# Side-chain replacements in an antibody Fv directed at ribonuclease H

The target is a ribonuclease H from Bdellovibrionales, a member of the enzyme family that cleaves the RNA strand of RNA-DNA hybrids. The site combines a helical surface with a neighbouring strand. All structures and outcomes described here are computed predictions, and none has been measured.

Target sequence: MKVLKAGSMLLPFLKSFFNRISAFFASQDAIEIYTDGSEKNGRGSWAYVIVKNGQVVHEASGKERKVTSTQMEMRAAIEALQSLSEPTSLKLFSDSRILIDTMTLWRNDWKQNSWLKPSGVAIPNIGLIQSLDCLDEKHRIEWAWVKAHAGISFNERCDELCRIARESLG

Starting Fv: VH: EVQLVESGGGLVQPGGSLRLSCAASGFTVSDYLIHWVRQAPGKGLEWVARILPSRDYINYADSVKGRFTISADTSKNTAYLQMNSLRAEDTAVYYCARPENPYVVLGLAYWGQGTLVTVSS VL: DIQMTQSPSSLSASVGDRVTITCRASQDVRFRLAWYQQKPGKAPKLLIYSADTLESGVPSRFSGSGSGTDFTLTISSLQPEDFATYYCQQYYTNIYTFGQGTKVEIK

Numbering runs sequentially along each chain, without an antibody scheme. The site comprises helical target residues between Arg97 and Asp109, the helical pair Asp136 and Glu137, loop residue His139, and the strand from Arg140 to Trp145. Initially, heavy CDR-H1 and CDR-H2 cover target Leu105 and Trp106, CDR-H3 reaches the strand, and light CDR-L1 and CDR-L2 lie along target Asp136 to Arg140.

## Heavy Leu108 to Phe

The first mutant places an aromatic ring in CDR-H3, where heavy Leu108 has no consistent contact with the target. Predicted affinity falls, and the starting Fv remains the working design. The mutant cannot be placed reliably on the target, so contacts do not explain the loss.

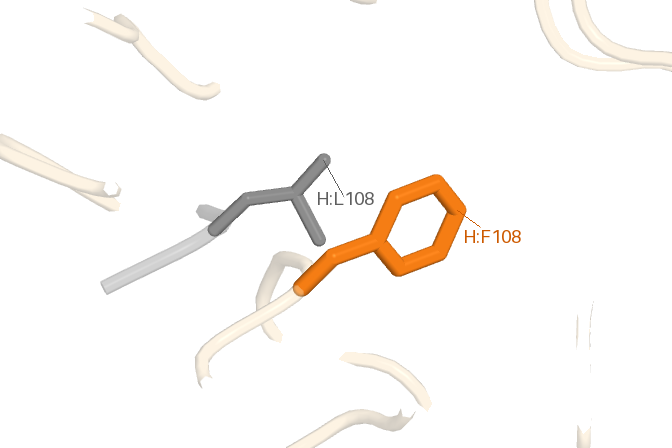
Heavy Leu108 to Phe, with the old side chain gray and the new one orange; target residues, otherwise blue, are too distant to appear. In every panel, a dashed line is a polar contact in that particular model; the description keeps to bonds found in a majority of the models.

## Light Thr53 to His

Light Thr53, in CDR-L2, only grazes target Arg140. With histidine here, the mutant scores below the working design and is discarded. Its binding geometry is uncertain, though the larger ring may fit poorly beside the arginine.

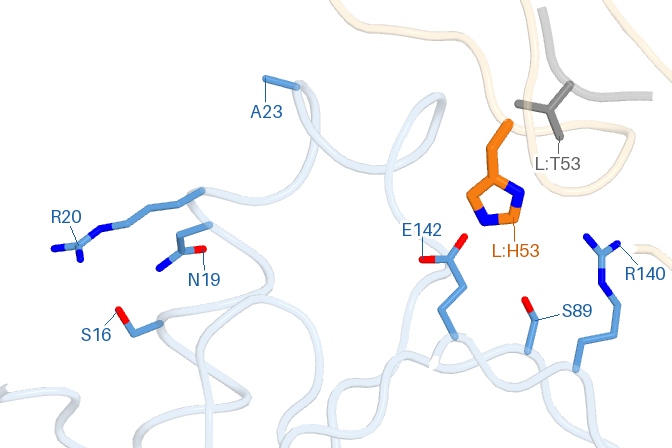
Light Thr53 to His, with nearby target residues including Arg20, Arg140 and Glu142.

## Heavy Tyr103 to Ile

Isoleucine replaces a CDR-H3 tyrosine that rests against target Trp145. The replacement is predicted to impair binding and is not kept. No dependable complex emerges; plausibly, a branched aliphatic group cannot reproduce the broad contact between two aromatic rings.

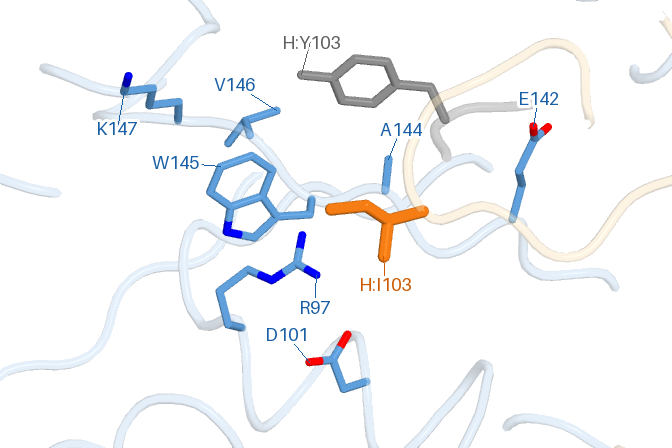
Heavy Tyr103 to Ile, overlaid on the earlier pose near target Arg97, Asp101 and Trp145.

## Light Tyr49 to Phe and light Leu54 to Tyr

Neither light Tyr49 in the framework nor light Leu54 in CDR-L2 steadily touches the target. The double mutant comes out behind in the prediction and is dropped. Its placement is unresolved, and neither replacement can be singled out as the cause.

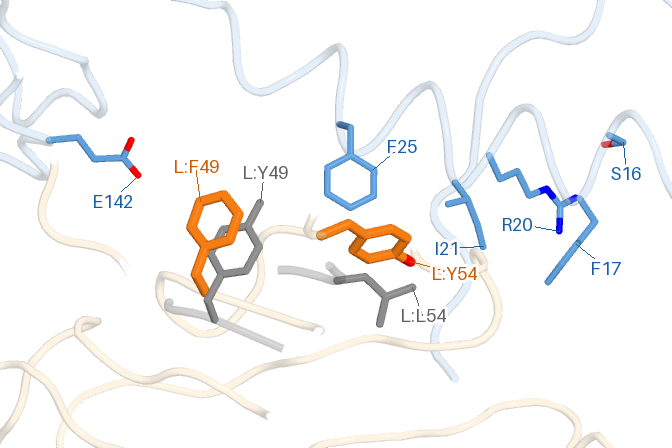
Light Tyr49 to Phe and Leu54 to Tyr, near target Phe17, Arg20 and Glu142.

## Light Thr93 to Ser and light Tyr96 to Trp

Both replacements lie in CDR-L3, where light Thr93 brushes target Gln112 and light Tyr96 has no regular partner on the target. Predicted affinity rises, and both enter the working design. Neither new residue makes a lasting target contact, but the Fv shifts its position. An indirect effect on loop shape or heavy-light packing is possible, although the two contributions cannot be separated.

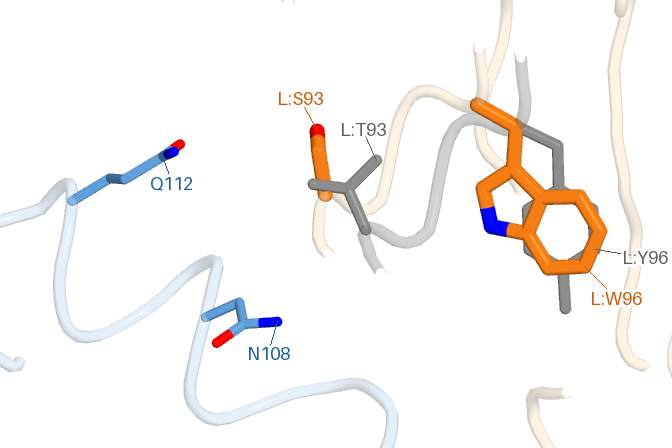
Light Thr93 to Ser and Tyr96 to Trp, with target Asn108 and Gln112.

## Heavy Glu100 to Lys

This replacement reverses a charge in CDR-H3 at a position without steady target contact. The mutant scores far below the working design, which keeps its glutamate. The complex is too uncertain to reveal why.

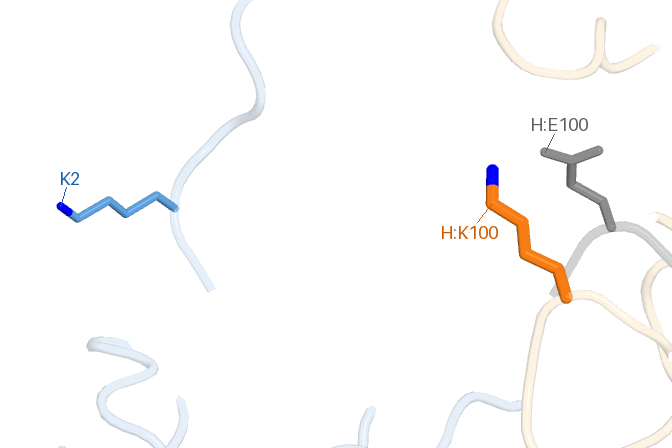
Heavy Glu100 to Lys, with target Lys2.

## Heavy Asn101 to Gln

Heavy Asn101, also in CDR-H3, makes no persistent contact, and glutamine lengthens it by one methylene. The mutant comes out ahead in the prediction and becomes the working design. Heavy Gln101 just reaches target Lys91 and Ala144. The added length may help, but such marginal contacts are a weak explanation.

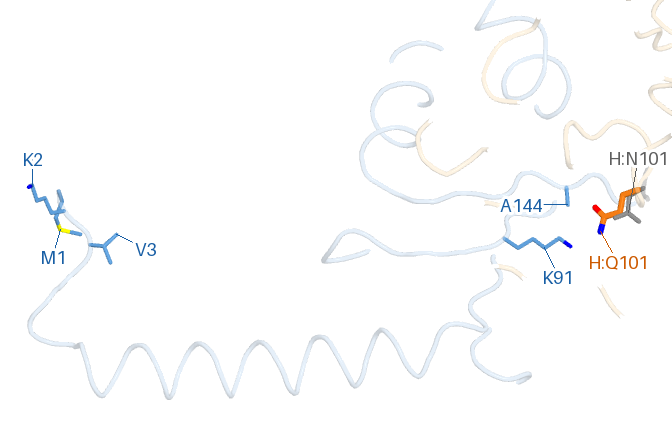
Heavy Asn101 to Gln, with target residues including Lys91 and Ala144.

## Light Asn94 to Asp

Light Asn94 in CDR-L3 hydrogen-bonds to target Asp109. On replacement with aspartate, predicted affinity falls sharply, so asparagine stays. Although the mutant has no trustworthy pose, chemistry suggests a reason: an amide that can donate a hydrogen bond becomes a negative charge facing another.

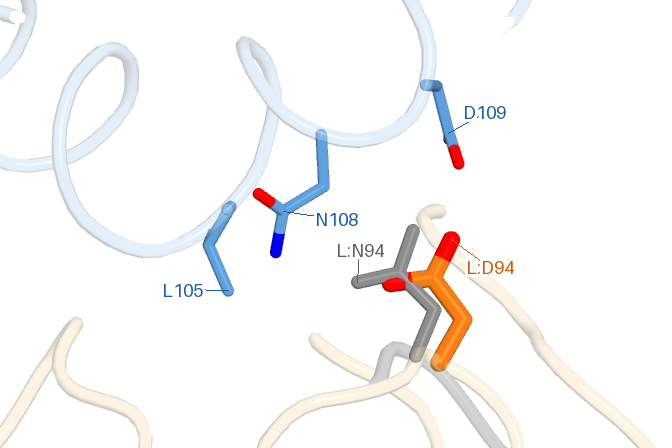
Light Asn94 to Asp, beside target Leu105, Asn108 and Asp109.

## Heavy Tyr57 to Asn and heavy Val105 to Leu

Heavy Tyr57 in CDR-H2 lies against target Leu105 and Trp106 and hydrogen-bonds to Asp109. Heavy Val105 in CDR-H3 contacts target Thr104 and Leu105. Together, the replacements are predicted to impair binding severely, and neither is retained. No well-defined complex results. Loss of the ring, crowding by the longer leucine, or both could be responsible.

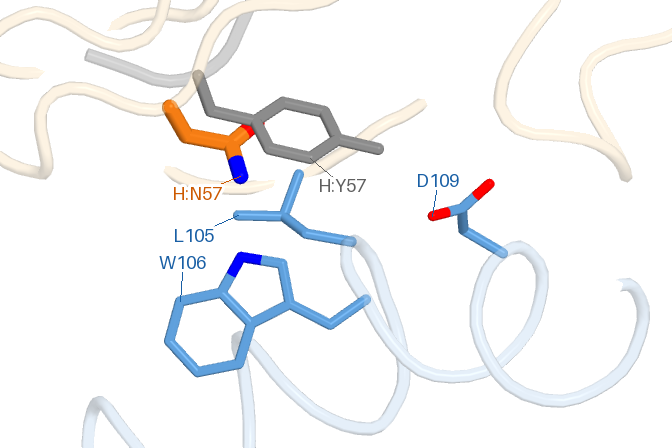
Heavy Tyr57 to Asn, with target Leu105, Trp106 and Asp109.

## Heavy Ser54 to Asp

Aspartate replaces a CDR-H2 serine that hydrogen-bonds to target Arg97. This mutant scores above the working design and is carried forward. Heavy Asp54 now forms a salt bridge with that arginine, and elsewhere light Arg32 no longer sits close to the like-charged target Arg107. An acid probably suits this position because it complements target Arg97 and may offset the repulsion from neighbouring heavy Arg55.

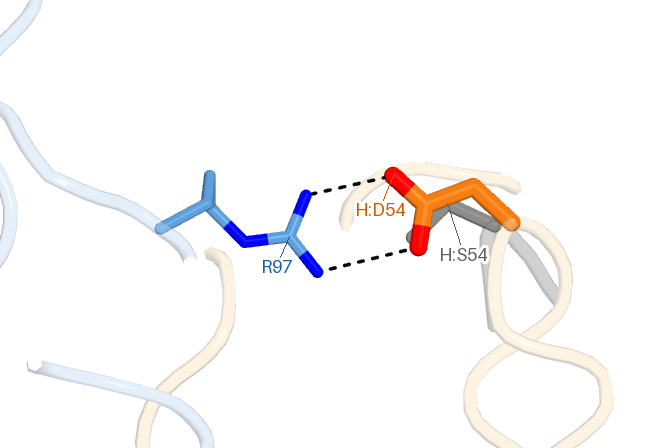
Heavy Ser54 to Asp, with target Arg97.

## Heavy Glu100 to Lys in the updated background

The charge reversal recurs with heavy Gln101 and Asp54 now present, and heavy Glu100 still lacks a stable target contact. Predicted affinity is essentially unchanged, and the working design stands. The lysine finds no partner on the target either, while heavy Leu33 loses its contact with target Leu105. The earlier large penalty therefore seems to depend on the surrounding sequence.

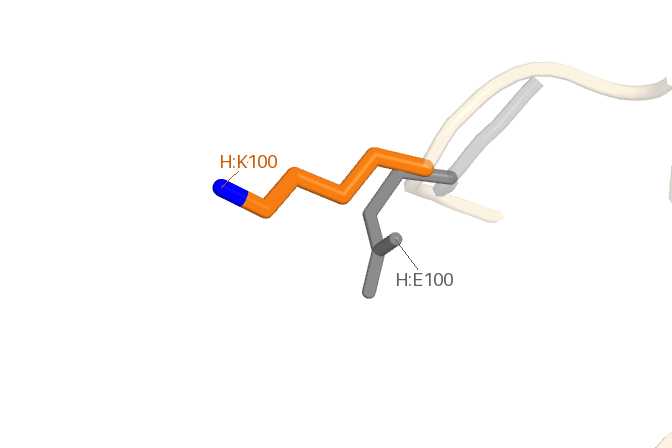
Heavy Glu100 to Lys, with no target residue near enough to show.

## Heavy Leu106 to Ile

Heavy Leu106 in CDR-H3 lightly touches target Glu142. The isoleucine mutant scores about level with the working design and is not adopted. The faint contact disappears, suggesting that it contributes little in this background.

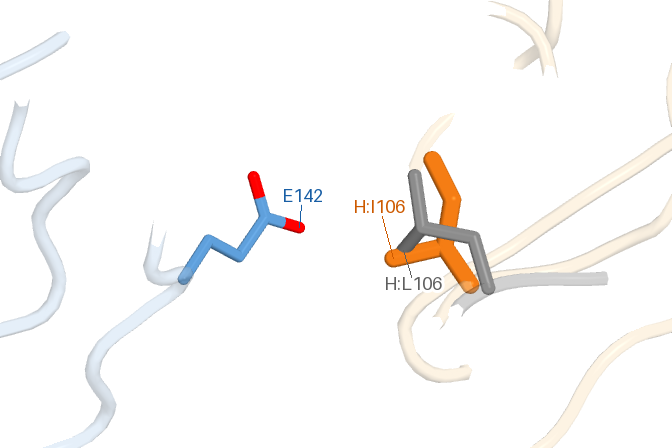
Heavy Leu106 to Ile, near target Glu142.

## Heavy Arg50 to Leu and light Ser50 to Asp

Heavy Arg50 in CDR-H2 skims target Leu105. Light Ser50 in CDR-L2 makes a backbone hydrogen bond to target Arg140 and also hydrogen-bonds to Glu142. The pair comes out far behind in the prediction and is set aside.

Heavy Leu50 has no sustained target contact. Light Asp50 keeps the backbone bond but puts a negative charge beside target Glu142, which loses its salt bridge to light Arg32. Heavy Tyr57 also stops packing against target Asp109. Repulsion is a likely contributor, though the heavy replacement may share responsibility.

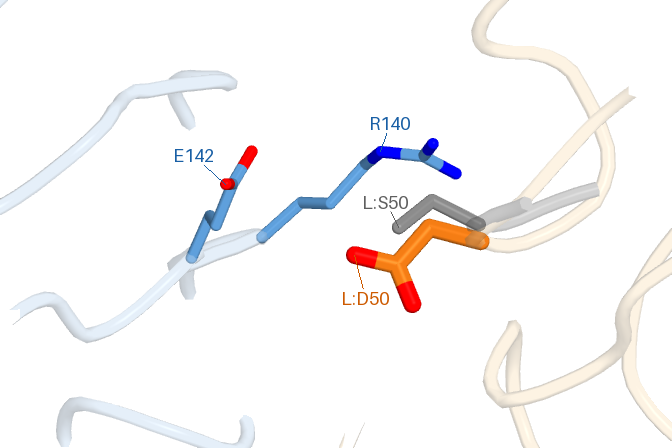
Light Ser50 to Asp, with target Arg140 and Glu142.

## Heavy Val104 to Gly

Glycine removes a CDR-H3 side chain that makes glancing contacts with target Ile100, Thr104, Trp143, Ala144 and Trp145. The replacement is predicted to improve binding and joins the working design.

Heavy Gly104 has no steady contact itself, but heavy Leu106 now settles against target Glu142. Light Arg32 moves its salt bridge from target Glu142 to Asp136 and again approaches target Arg107. Reduced bulk or greater backbone freedom may let the interface seat better, despite that pairing of like charges.

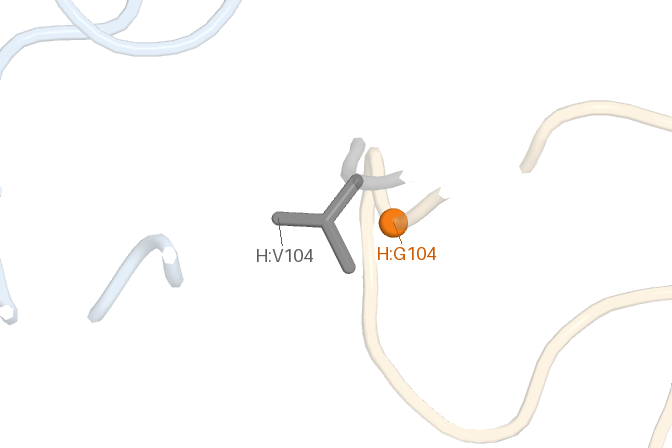
Heavy Val104 to Gly, with the earlier binder overlaid on the new pose and no target residue within drawing range.

## Heavy Tyr57 to Asn and heavy Leu106 to Trp

Heavy Tyr57 still covers target Leu105 and Trp106 and bonds to Asp109, while heavy Leu106 rests on target Glu142. With both replaced, predicted affinity falls, and the working design is unchanged. Heavy Trp106 contacts target Glu142 and Ala144, but heavy Asn57 scarcely reaches the hydrophobic pair and lacks the hydrogen bond. Losing the tyrosine probably outweighs any added packing, although that replacement is never examined alone.

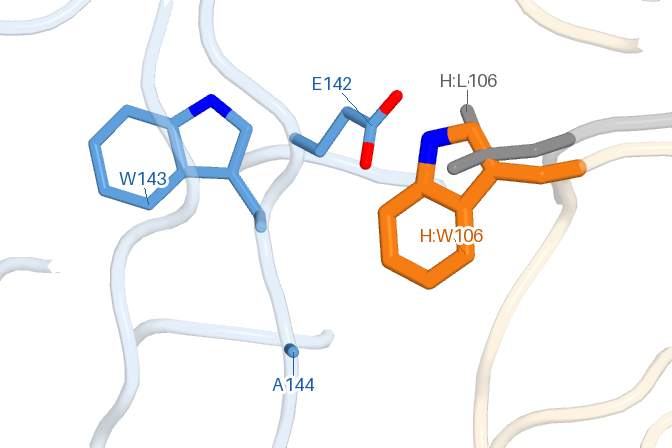
Heavy Leu106 to Trp, with target Glu142, Trp143 and Ala144.

## The final design and the preferences of the site

The best design carries heavy Ser54 to Asp, Asn101 to Gln and Val104 to Gly, together with light Thr93 to Ser and Tyr96 to Trp. It scores far above the starting Fv, and its interface is predicted with confidence.

Final Fv: VH: EVQLVESGGGLVQPGGSLRLSCAASGFTVSDYLIHWVRQAPGKGLEWVARILPDRDYINYADSVKGRFTISADTSKNTAYLQMNSLRAEDTAVYYCARPEQPYGVLGLAYWGQGTLVTVSS VL: DIQMTQSPSSLSASVGDRVTITCRASQDVRFRLAWYQQKPGKAPKLLIYSADTLESGVPSRFSGSGSGTDFTLTISSLQPEDFATYYCQQYYSNIWTFGQGTKVEIK

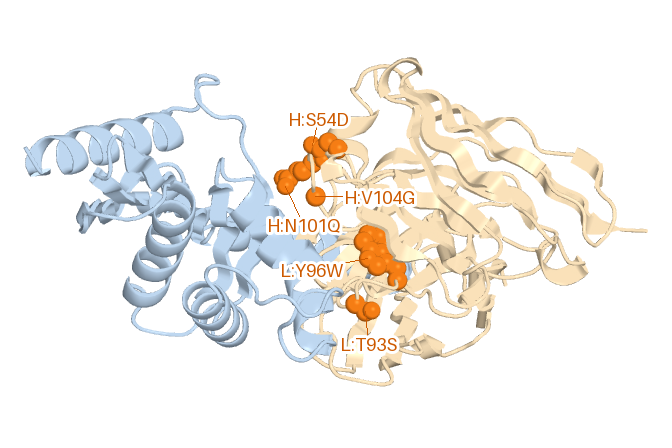
The final complex, with the target pale blue, the binder pale orange and the side chains that differ from the start as orange spheres.

On the helical surface, the predictions favor complementary charges: heavy Asp54 against target Arg97, and heavy Arg55 against target Asp101. Target Leu105 and Trp106 take hydrophobic cover from heavy Leu33 and Tyr57, with heavy Val105 on nearby target Thr104. Target Asp109 pairs with neutral hydrogen-bond donors, heavy Tyr57 and light Asn94.

Along the strand, they favor an aromatic ring at heavy 103, which joins heavy Pro102 on target Trp145, and glycine over valine at heavy 104. Light Phe31 and Asp52 engage target Arg140, while light Ser50 and heavy Leu106 meet target Glu142. Just before the strand, light Arg30 and Arg32 pair with target Asp136. Several of these positions are never varied, so their roles rest on modelled contacts alone.

The predictions argue against an acid facing target Asp109 and against isoleucine in place of heavy Tyr103. Less certainly, since the evidence comes from paired replacements, they disfavor an acid beside target Glu142 and the loss of heavy Tyr57. They also favor leaving the marginal positions heavy 108 and light 53 free of bulky rings.